Student: The target is the ribonuclease P protein component from Clostridium perfringens: MLLSLRKNNEFRTVYRRGKSYANDLLVLYVYPNRKNVTKDGERFNKVGVSVSKKVGKSVVRSRVKRLILENYRLNSSELKEGYDFVFIARVAINGKDFKQVGKAMNNLIKKAGLRDNEKIVHSND

The starting antibody Fv, numbered sequentially along each chain, is: VH: QVQLQESGPGLVKPSQTLSLTCSFSGFSRRFSKIGVGWIRQPSGKGLEWLAYIFKNSLKGYNPSLKSRLTISKDTSKNQVSLKITSVTAADTAVYFCARMRGLIFDYWGQGTLVTVSS VL: DIQMTQSTSSLSASVGDRVTITCRASQRIYNYLAWYQQKPGKAVKLLIYYASVLLSGVPSRFSGSGSGTDYTLTISSLQQEDFATYFCQQSKTLPLTFGQGTKLEIK

The two are predicted to dock like this:
Amino acid sequence: MLLSLRKNNEFRTVYRRGKSYANDLLVLYVYPNRKNVTKDGERFNKVGVSVSKKVGKSVVRSRVKRLILENYRLNSSELKEGYDFVFIARVAINGKDFKQVGKAMNNLIKKAGLRDNEKIVHSND
Amino acid sequence: QVQLQESGPGLVKPSQTLSLTCSFSGFSRRFSKIGVGWIRQPSGKGLEWLAYIFKNSLKGYNPSLKSRLTISKDTSKNQVSLKITSVTAADTAVYFCARMRGLIFDYWGQGTLVTVSS
Amino acid sequence: DIQMTQSTSSLSASVGDRVTITCRASQRIYNYLAWYQQKPGKAVKLLIYYASVLLSGVPSRFSGSGSGTDYTLTISSLQQEDFATYFCQQSKTLPLTFGQGTKLEIK
């Protein structure tokens, strides 16, 4: 279901050419990537996550990565498409729970203006 | 209020193709952004995931049925369709569609019974 | 494939009881687990995701816990409307798989 950045050069391009947004738990890099389109014209996003050794030992880093990815997965249908994203965990994320990481992620999504402005008008039903 | 409604034939003969439609209304987001899954439940048995679709380039199938399943999305009609070819009595079940959040199902239809019988 | 097992197929309890329902995965699923409620004639409802996160609008008497392969759904004080079948679902890997369900019946 998730499309991921796989190669170091994909991450480096996002770091070099993307715009960054930060709060106390996360940094988000956003890079509009014109290649993120299928041959049928459907646009898509890719996501990467970076959790450095400063955040903790291997089991902590794996937990943090899972919290970030699952929160992203729950938001992914609400986002503008055609981007590469990188989330970088900051040290303060250690010990945070699913909802706390989710709040931090939503804050960055809002700061970056990444929510799709197209809304279904409920009254039309 | 989000509503999902399954539509199906009720009765299908063995070896035929079962066609199911999921219709959506009341979404807070555009249908083109909404992921949909299909799940079935044979009488007195557990739930079996069949397929999902977020968009026509992003879909997946249960490998146990993959060769028989086709899922597609028609955003102009707010509909998702699922086809199951070469049905047998083992395909008799209640079929549900559900909206996805990630890989979980946060709103379900009421289900539609499909019986495969001669 | 990851198999999900709910060893108890039915459970009898009274209004006011504390009830636990268990779910076991055939391998570690790292909290990629959801709980659902199914009542006859009604749409299935999502209650809990990521093992312990309560969906908005679900009563606080419901809670989820567990880790690794072993997970539980707890209803702290059973209400009349809670008599239903409950099933778990893992979202760690495809194919997505469900437990067989636990029917909660009035005693």
């Amino acid at each position: 279901m998730l499309l991921s950045l796989r190669k170091n050069n994909e991450f480096r391009t996002v770091y070099r050419r993307g715009k960054s947004y930060a709060n106390d738990l996360l940094v988000l890099y956003v890079y509009p990537n014109r290649k993120n389109v299928t041959k049928d014209g459907e646009r898509f996003n890719k996501v990467g996550v970076s959790v450095s050794k400063k955040v903790g030992k291997s089991v902590v880093r794996s937990r943090v990565k899972r919290l970030i990815l699952e929160n992203y997965r729950l938001n992914s249908s609400e986002l503008k498409e055609g981007y590469d994203f990188v989330f970088i965990a900051r040290v303060a994320i250690n010990g945070k729970d699913f909802k706390q990481v989710g709040k931090a992620m939503n804050n960055l999504i809002k700061k970056a203006g990444l929510r799709d402005n197209e809304k279904i008008v409920h009254s039309n039903d | 209020q989000v509503q999902l409604q399954e539509s199906g034939p009720g009765l299908v003969k063995p070896s035929q193709t079962l066609s199911l439609t999921c219709s959506f209304s009341g979404f807070s987001r555009r249908f083109s952004k909404i992921g949909v899954g299909w799940i079935r439940q044979p009488s007195g048995k557990g739930l079996e995931w069949l397929a999902y679709i977020f968009k026509n380039s992003l879909k997946g199938y249960n490998p146990s049925l993959k060769s028989r399943l086709t899922i597609s999305k028609d955003t102009s009609k707010n509909q998702v369709s699922l086809k199951i070819t070469s049905v047998t009595a083992a395909d008799t079940a209640v079929y549900f569609c559900a909206r996805m959040r990630g890989l979980i199902f946060d709103y379900w239809g009421q289900g539609t019974l499909v019986t495969v019988s001669s | 494939d990851i198999q999900m097992t709910q060893s108890t197929s039915s459970l009898s309890a009274s209004v006011g009881d504390r009830v636990t329902i268990t779910c076991r995965a055939s391998q570690r699923i790292y909290n990629y687990l959801a709980w659902y409620q199914q009542k006859p004639g009604k749409a299935v409802k999502l209650l809990i995701y990521y093992a312990s996160v309560l969906l908005s609008g679900v009563p606080s008497r419901f809670s989820g816990s567990g880790s690794g392969t072993d997970y539980t759904l707890t209803i702290s004080s059973l209400q009349q409307e809670d008599f239903a079948t409950y099933f778990c679902q893992q979202s760690k890997t495809l194919p997505l798989t469900f437990g067989q369900g636990t029917k909660l019946e009035i005693k």

Tutor: Every structure and effect described here comes from computational prediction, not measurement.

Student: The first trial changes heavy-chain L to Y at position 103 and I to Y at 104. What happens?

Tutor: It underperforms badly in silico. L103 rested against target M1 and R73, and I104 grazed target L74. With both tyrosines, no reliable pose emerges, and neither can be blamed alone. The start remains the working design.

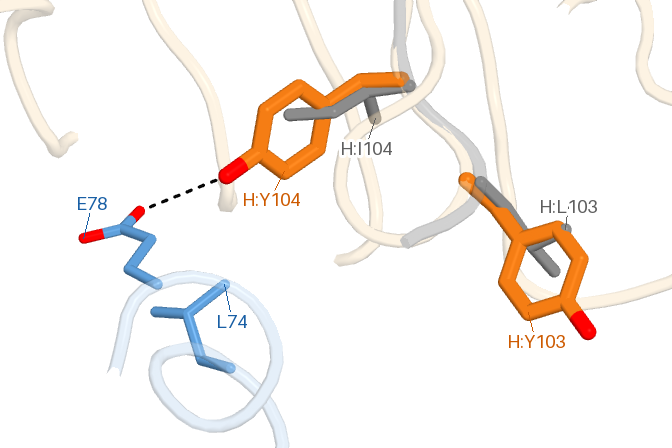
Heavy-chain L to Y at 103 and I to Y at 104 near target L74 and E78, old binder overlaid on the new pose, with old side chains gray, new ones orange and target residues blue. The close-ups each come from a single predicted structure, whose polar contacts are dashed; the text counts only contacts that most of the models share.

Student: What about heavy-chain R to P at position 30?

Tutor: Predicted binding is about the same, so the working design stays. Arginine brushed target E118 and I120; proline settles against E118. Heavy-chain R29 and I104 also gain contacts, without evident benefit.

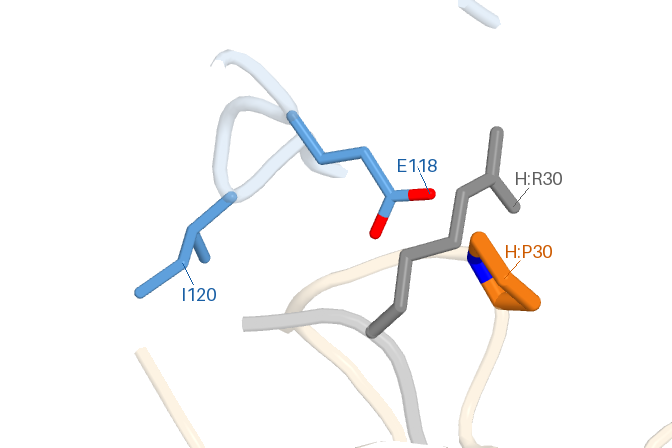
Heavy-chain R to P at 30, with target E118 and I120.

Student: And heavy-chain S to T at position 57, with light-chain Y to N at 30?

Tutor: That pair is predicted to bind far worse. S57 hydrogen-bonded to target E42 through backbone and side chain, while Y30 lay against target R66. Disturbing either could matter, but the new pose is too uncertain to tell.

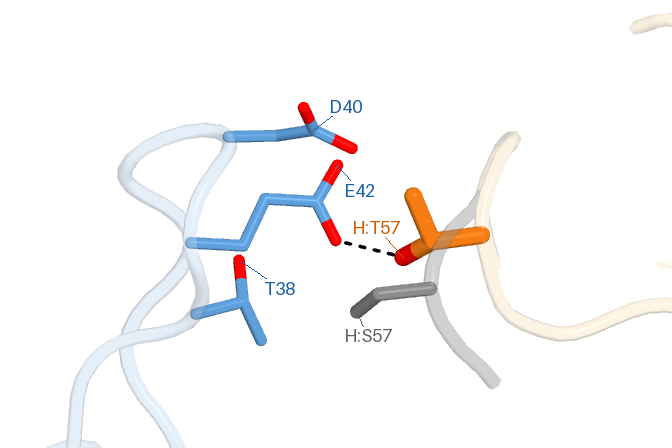
Heavy-chain S to T at 57, with target T38, D40 and E42.

Student: Next is heavy-chain L to N at position 58, with light-chain Y to N at 32.

Tutor: This outperforms the start in silico and becomes the working design. Heavy-chain 58 only grazes target M1, before and after. Light-chain Y32 leaned on target R66 and E70, whereas asparagine just reaches E70. These contacts don't explain the gain, and either mutation could be responsible.

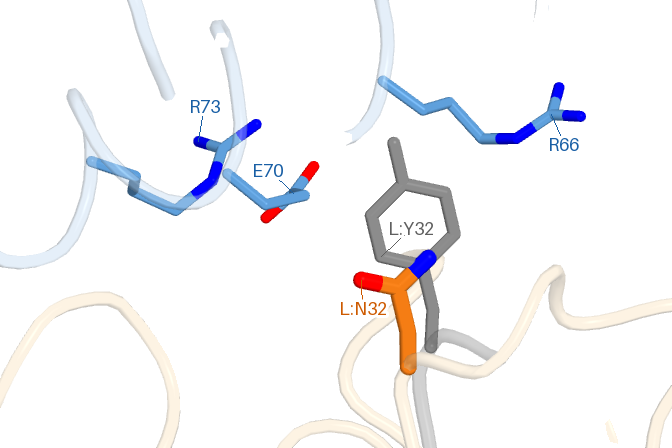
Light-chain Y to N at 32, with target R66, E70 and R73.

Student: How about heavy-chain R to M at position 29 and L to W at 103?

Tutor: It ties in silico and isn't kept. Methionine gives up arginine's contact with target E118, and tryptophan meets target M1 instead of R73. As the pose shifts, heavy-chain R30 and F31 gain contacts while K33 loses some, perhaps balancing out.

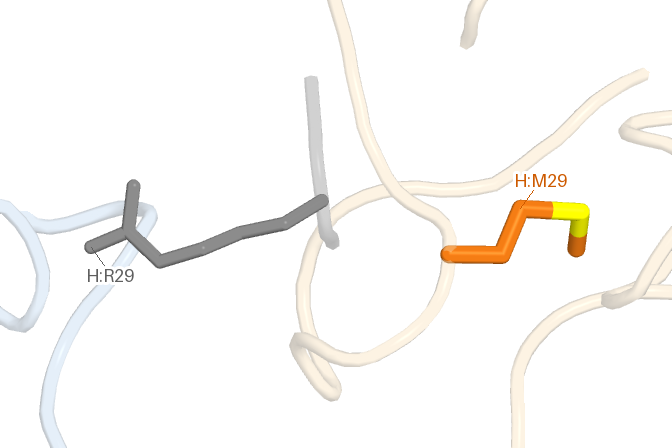
Heavy-chain R to M at 29, old binder overlaid on the new pose.

Student: What does light-chain N to R at position 32 do?

Tutor: Predicted binding is much worse. Asparagine lightly touched target E70; with arginine, the antibody has no dependable placement. Although E70 is acidic, target R66 and R73 are nearby and may repel another positive charge.

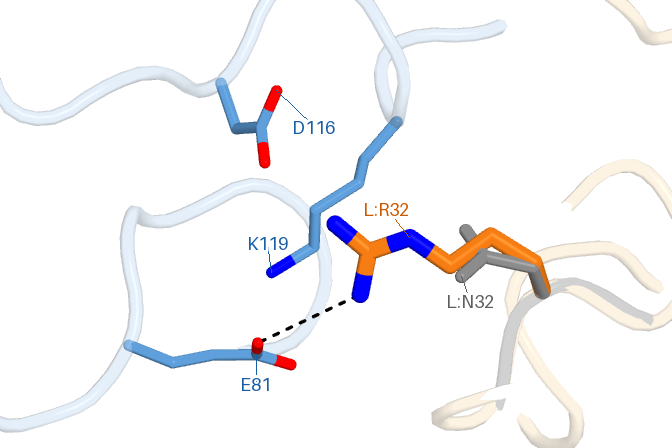
Light-chain N to R at 32 near target E81, D116 and K119, old binder overlaid on the new pose.

Student: And heavy-chain R to Y at position 101?

Tutor: It underperforms severely in silico. R101 only skimmed target L74 and E78, yet replacing it leaves the pose unresolved. Its flexibility, or its charge near E78, may matter more than those faint contacts suggest.

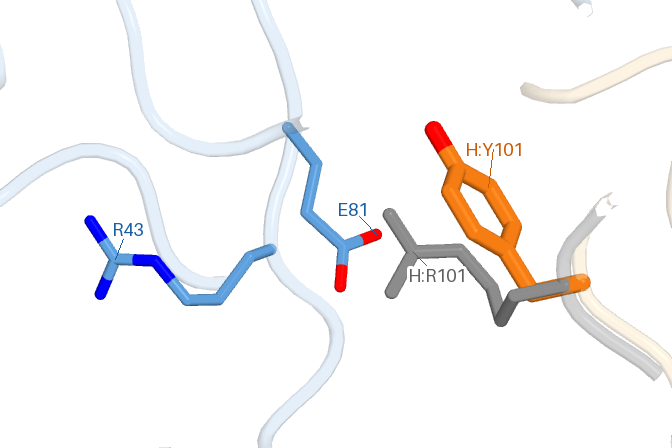
Heavy-chain R to Y at 101 near target R43 and E81, old binder overlaid on the new pose.

Student: Then heavy-chain R to S at position 29 and S to A at 57?

Tutor: This variant is predicted to bind far worse. R29 lay against target E118, and S57 offered target E42 a hydroxyl that alanine lacks. That loss is a plausible cause, but the mutations come together and yield no trustworthy pose.

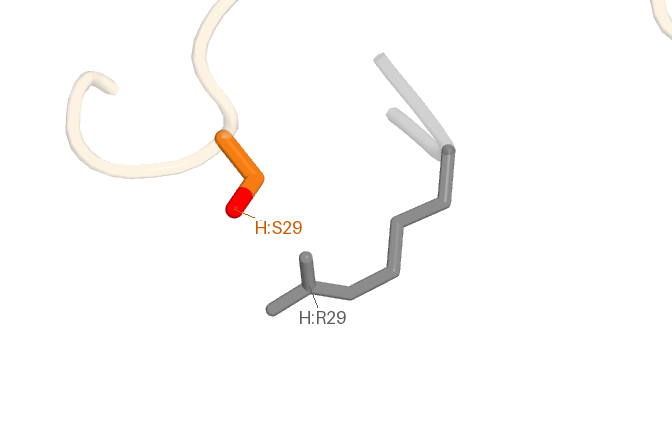
Heavy-chain R to S at 29, old binder overlaid on the new pose.

Student: What about heavy-chain R to K at position 30, F to Y at 54 and R to I at 101?

Tutor: Together they underperform heavily in silico. R30 hydrogen-bonded to the target's D116 backbone, F54 rested on target S77, and R101 skimmed target L74 and E78. The new contacts are uncertain, though losing R101 is again a suspect.

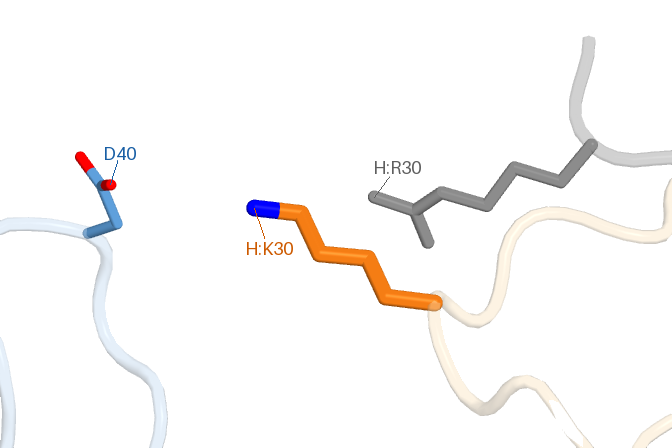
Heavy-chain R to K at 30 near target D40, old binder overlaid on the new pose.

Student: And heavy-chain K to P at position 59, with L to Y at 103?

Tutor: Much worse binding is predicted. Tyrosine keeps leucine's contact with target R73 and adds M1, while neither residue at 59 holds the target. Despite gains elsewhere, heavy-chain K55 and S57 lose contacts with target E42, and light-chain Y50 leaves target E70. Proline might distort the loop facing E42, but its effect isn't isolated.

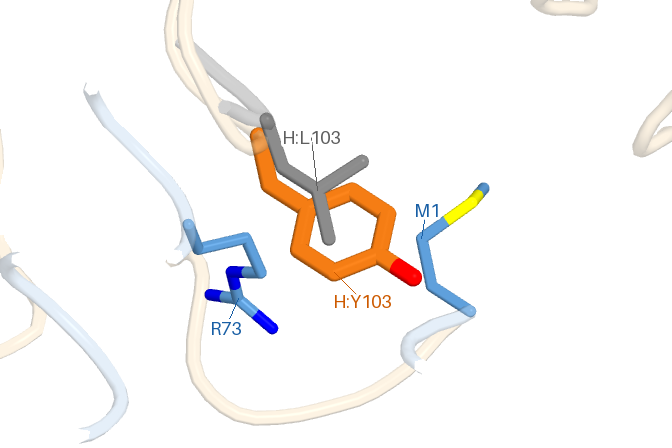
Heavy-chain L to Y at 103, with target M1 and R73.

Student: Next comes heavy-chain R to F at position 101, with light-chain Y to Q at 30 and Y to F at 50.

Tutor: In silico, it underperforms by a wide margin. Y30 sat against target R66, and Y50 against target L67, E70 and F98. No credible pose remains, and losing R101 beside target E78 could suffice, so we learn little about either tyrosine.

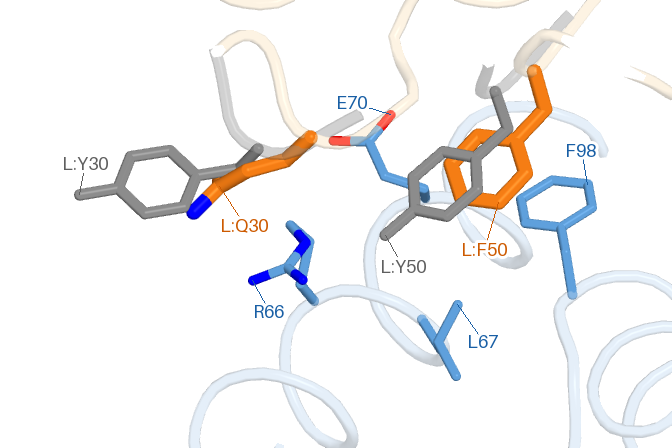
Light-chain Y to F at 50 and Y to Q at 30, with target R66, L67, E70 and F98.

Student: How do heavy-chain R to W at position 29, F to Q at 54 and L to S at 103 fare?

Tutor: That design is predicted to bind far worse. The old residues met target E118, S77 and R73, respectively. Their replacements make no lasting contact and the antibody sits differently, suggesting that the lost packing helped position it.

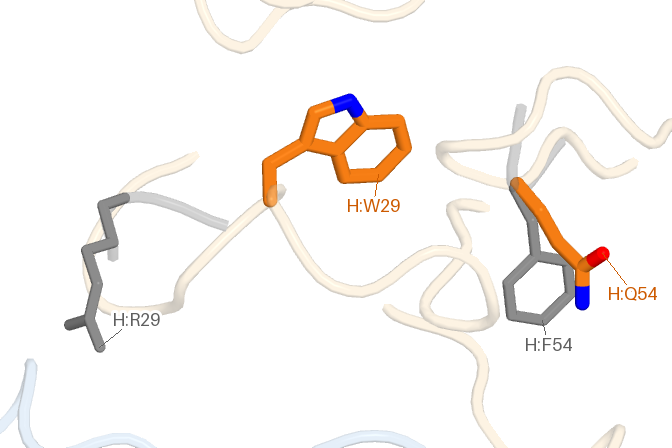
Heavy-chain R to W at 29 and F to Q at 54, old binder overlaid on the new pose.

Student: And heavy-chain R to Q at position 29, R to P at 30 and N to K at 56?

Tutor: This outperforms in silico, and all three mutations join the working design. Position 29 leaves target E118 and brushes E78, while position 30 trades its hydrogen bond to target D116 for packing against E118. N56 merely grazed target E42; K56 hydrogen-bonds to it through the backbone. Lysine may suit that acidic loop, though no mutation earns the credit alone.

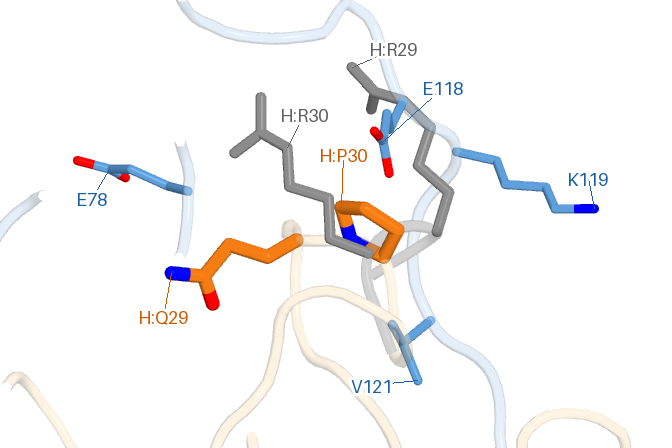
Heavy-chain R to Q at 29 and R to P at 30 near target E78, E118, K119 and V121, old binder overlaid on the new pose.

Student: What about heavy-chain G to I at position 35?

Tutor: It is predicted to bind slightly better and is carried forward. Glycine made no consistent contact, whereas isoleucine reaches target S77, probably filling a small gap.

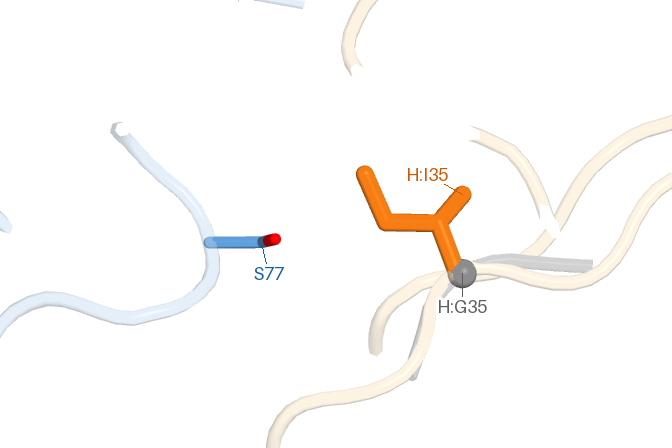
Heavy-chain G to I at 35, with target S77.

Student: And heavy-chain F to Y at position 54, alone?

Tutor: It slightly underperforms in silico, so phenylalanine stays. Tyrosine keeps the packing against target S77 and adds hydrogen bonds to that residue's backbone and to target E81. Those may not repay the cost of stripping water from the hydroxyl.

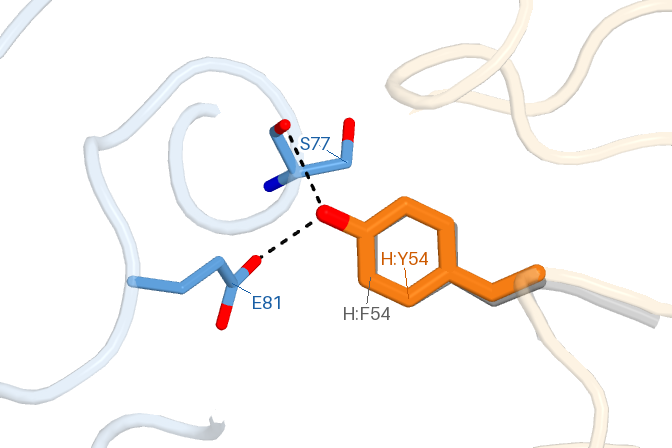
Heavy-chain F to Y at 54, with target S77 and E81.

Student: Which design is best overall?

Tutor: The working design with heavy-chain Q29, P30, I35, K56 and N58, plus light-chain N32, is predicted to bind far better than the start: VH: QVQLQESGPGLVKPSQTLSLTCSFSGFSQPFSKIIVGWIRQPSGKGLEWLAYIFKKSNKGYNPSLKSRLTISKDTSKNQVSLKITSVTAADTAVYFCARMRGLIFDYWGQGTLVTVSS VL: DIQMTQSTSSLSASVGDRVTITCRASQRIYNNLAWYQQKPGKAVKLLIYYASVLLSGVPSRFSGSGSGTDYTLTISSLQQEDFATYFCQQSKTLPLTFGQGTKLEIK

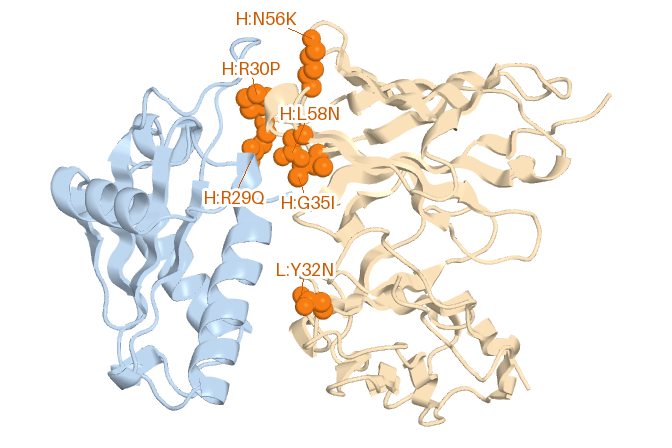
The final complex, target pale blue and binder pale orange, with side chains that differ from the start as orange spheres.

Student: So what does this target want?

Tutor: The predictions favor a basic, polar heavy-chain loop: K55 and K56 form salt bridges with target E81 and D40, S57 hydrogen-bonds to target E42, and N58 to the target's M1 backbone. They also favor hydrophobic packing, with heavy-chain I35 and F54 on target S77, and L103 and I104 on target R73 and L74. Light-chain Y30, Y49 and Y50 supply aromatic rings for the target helices around R66, L74 and F98.

They favor keeping heavy-chain R101 and argue against arginine at light-chain 32 and, mildly, tyrosine at heavy-chain 54. Replacing heavy-chain S57 or putting tyrosine at heavy-chain 103 also looks risky, though that evidence comes only from combined mutations.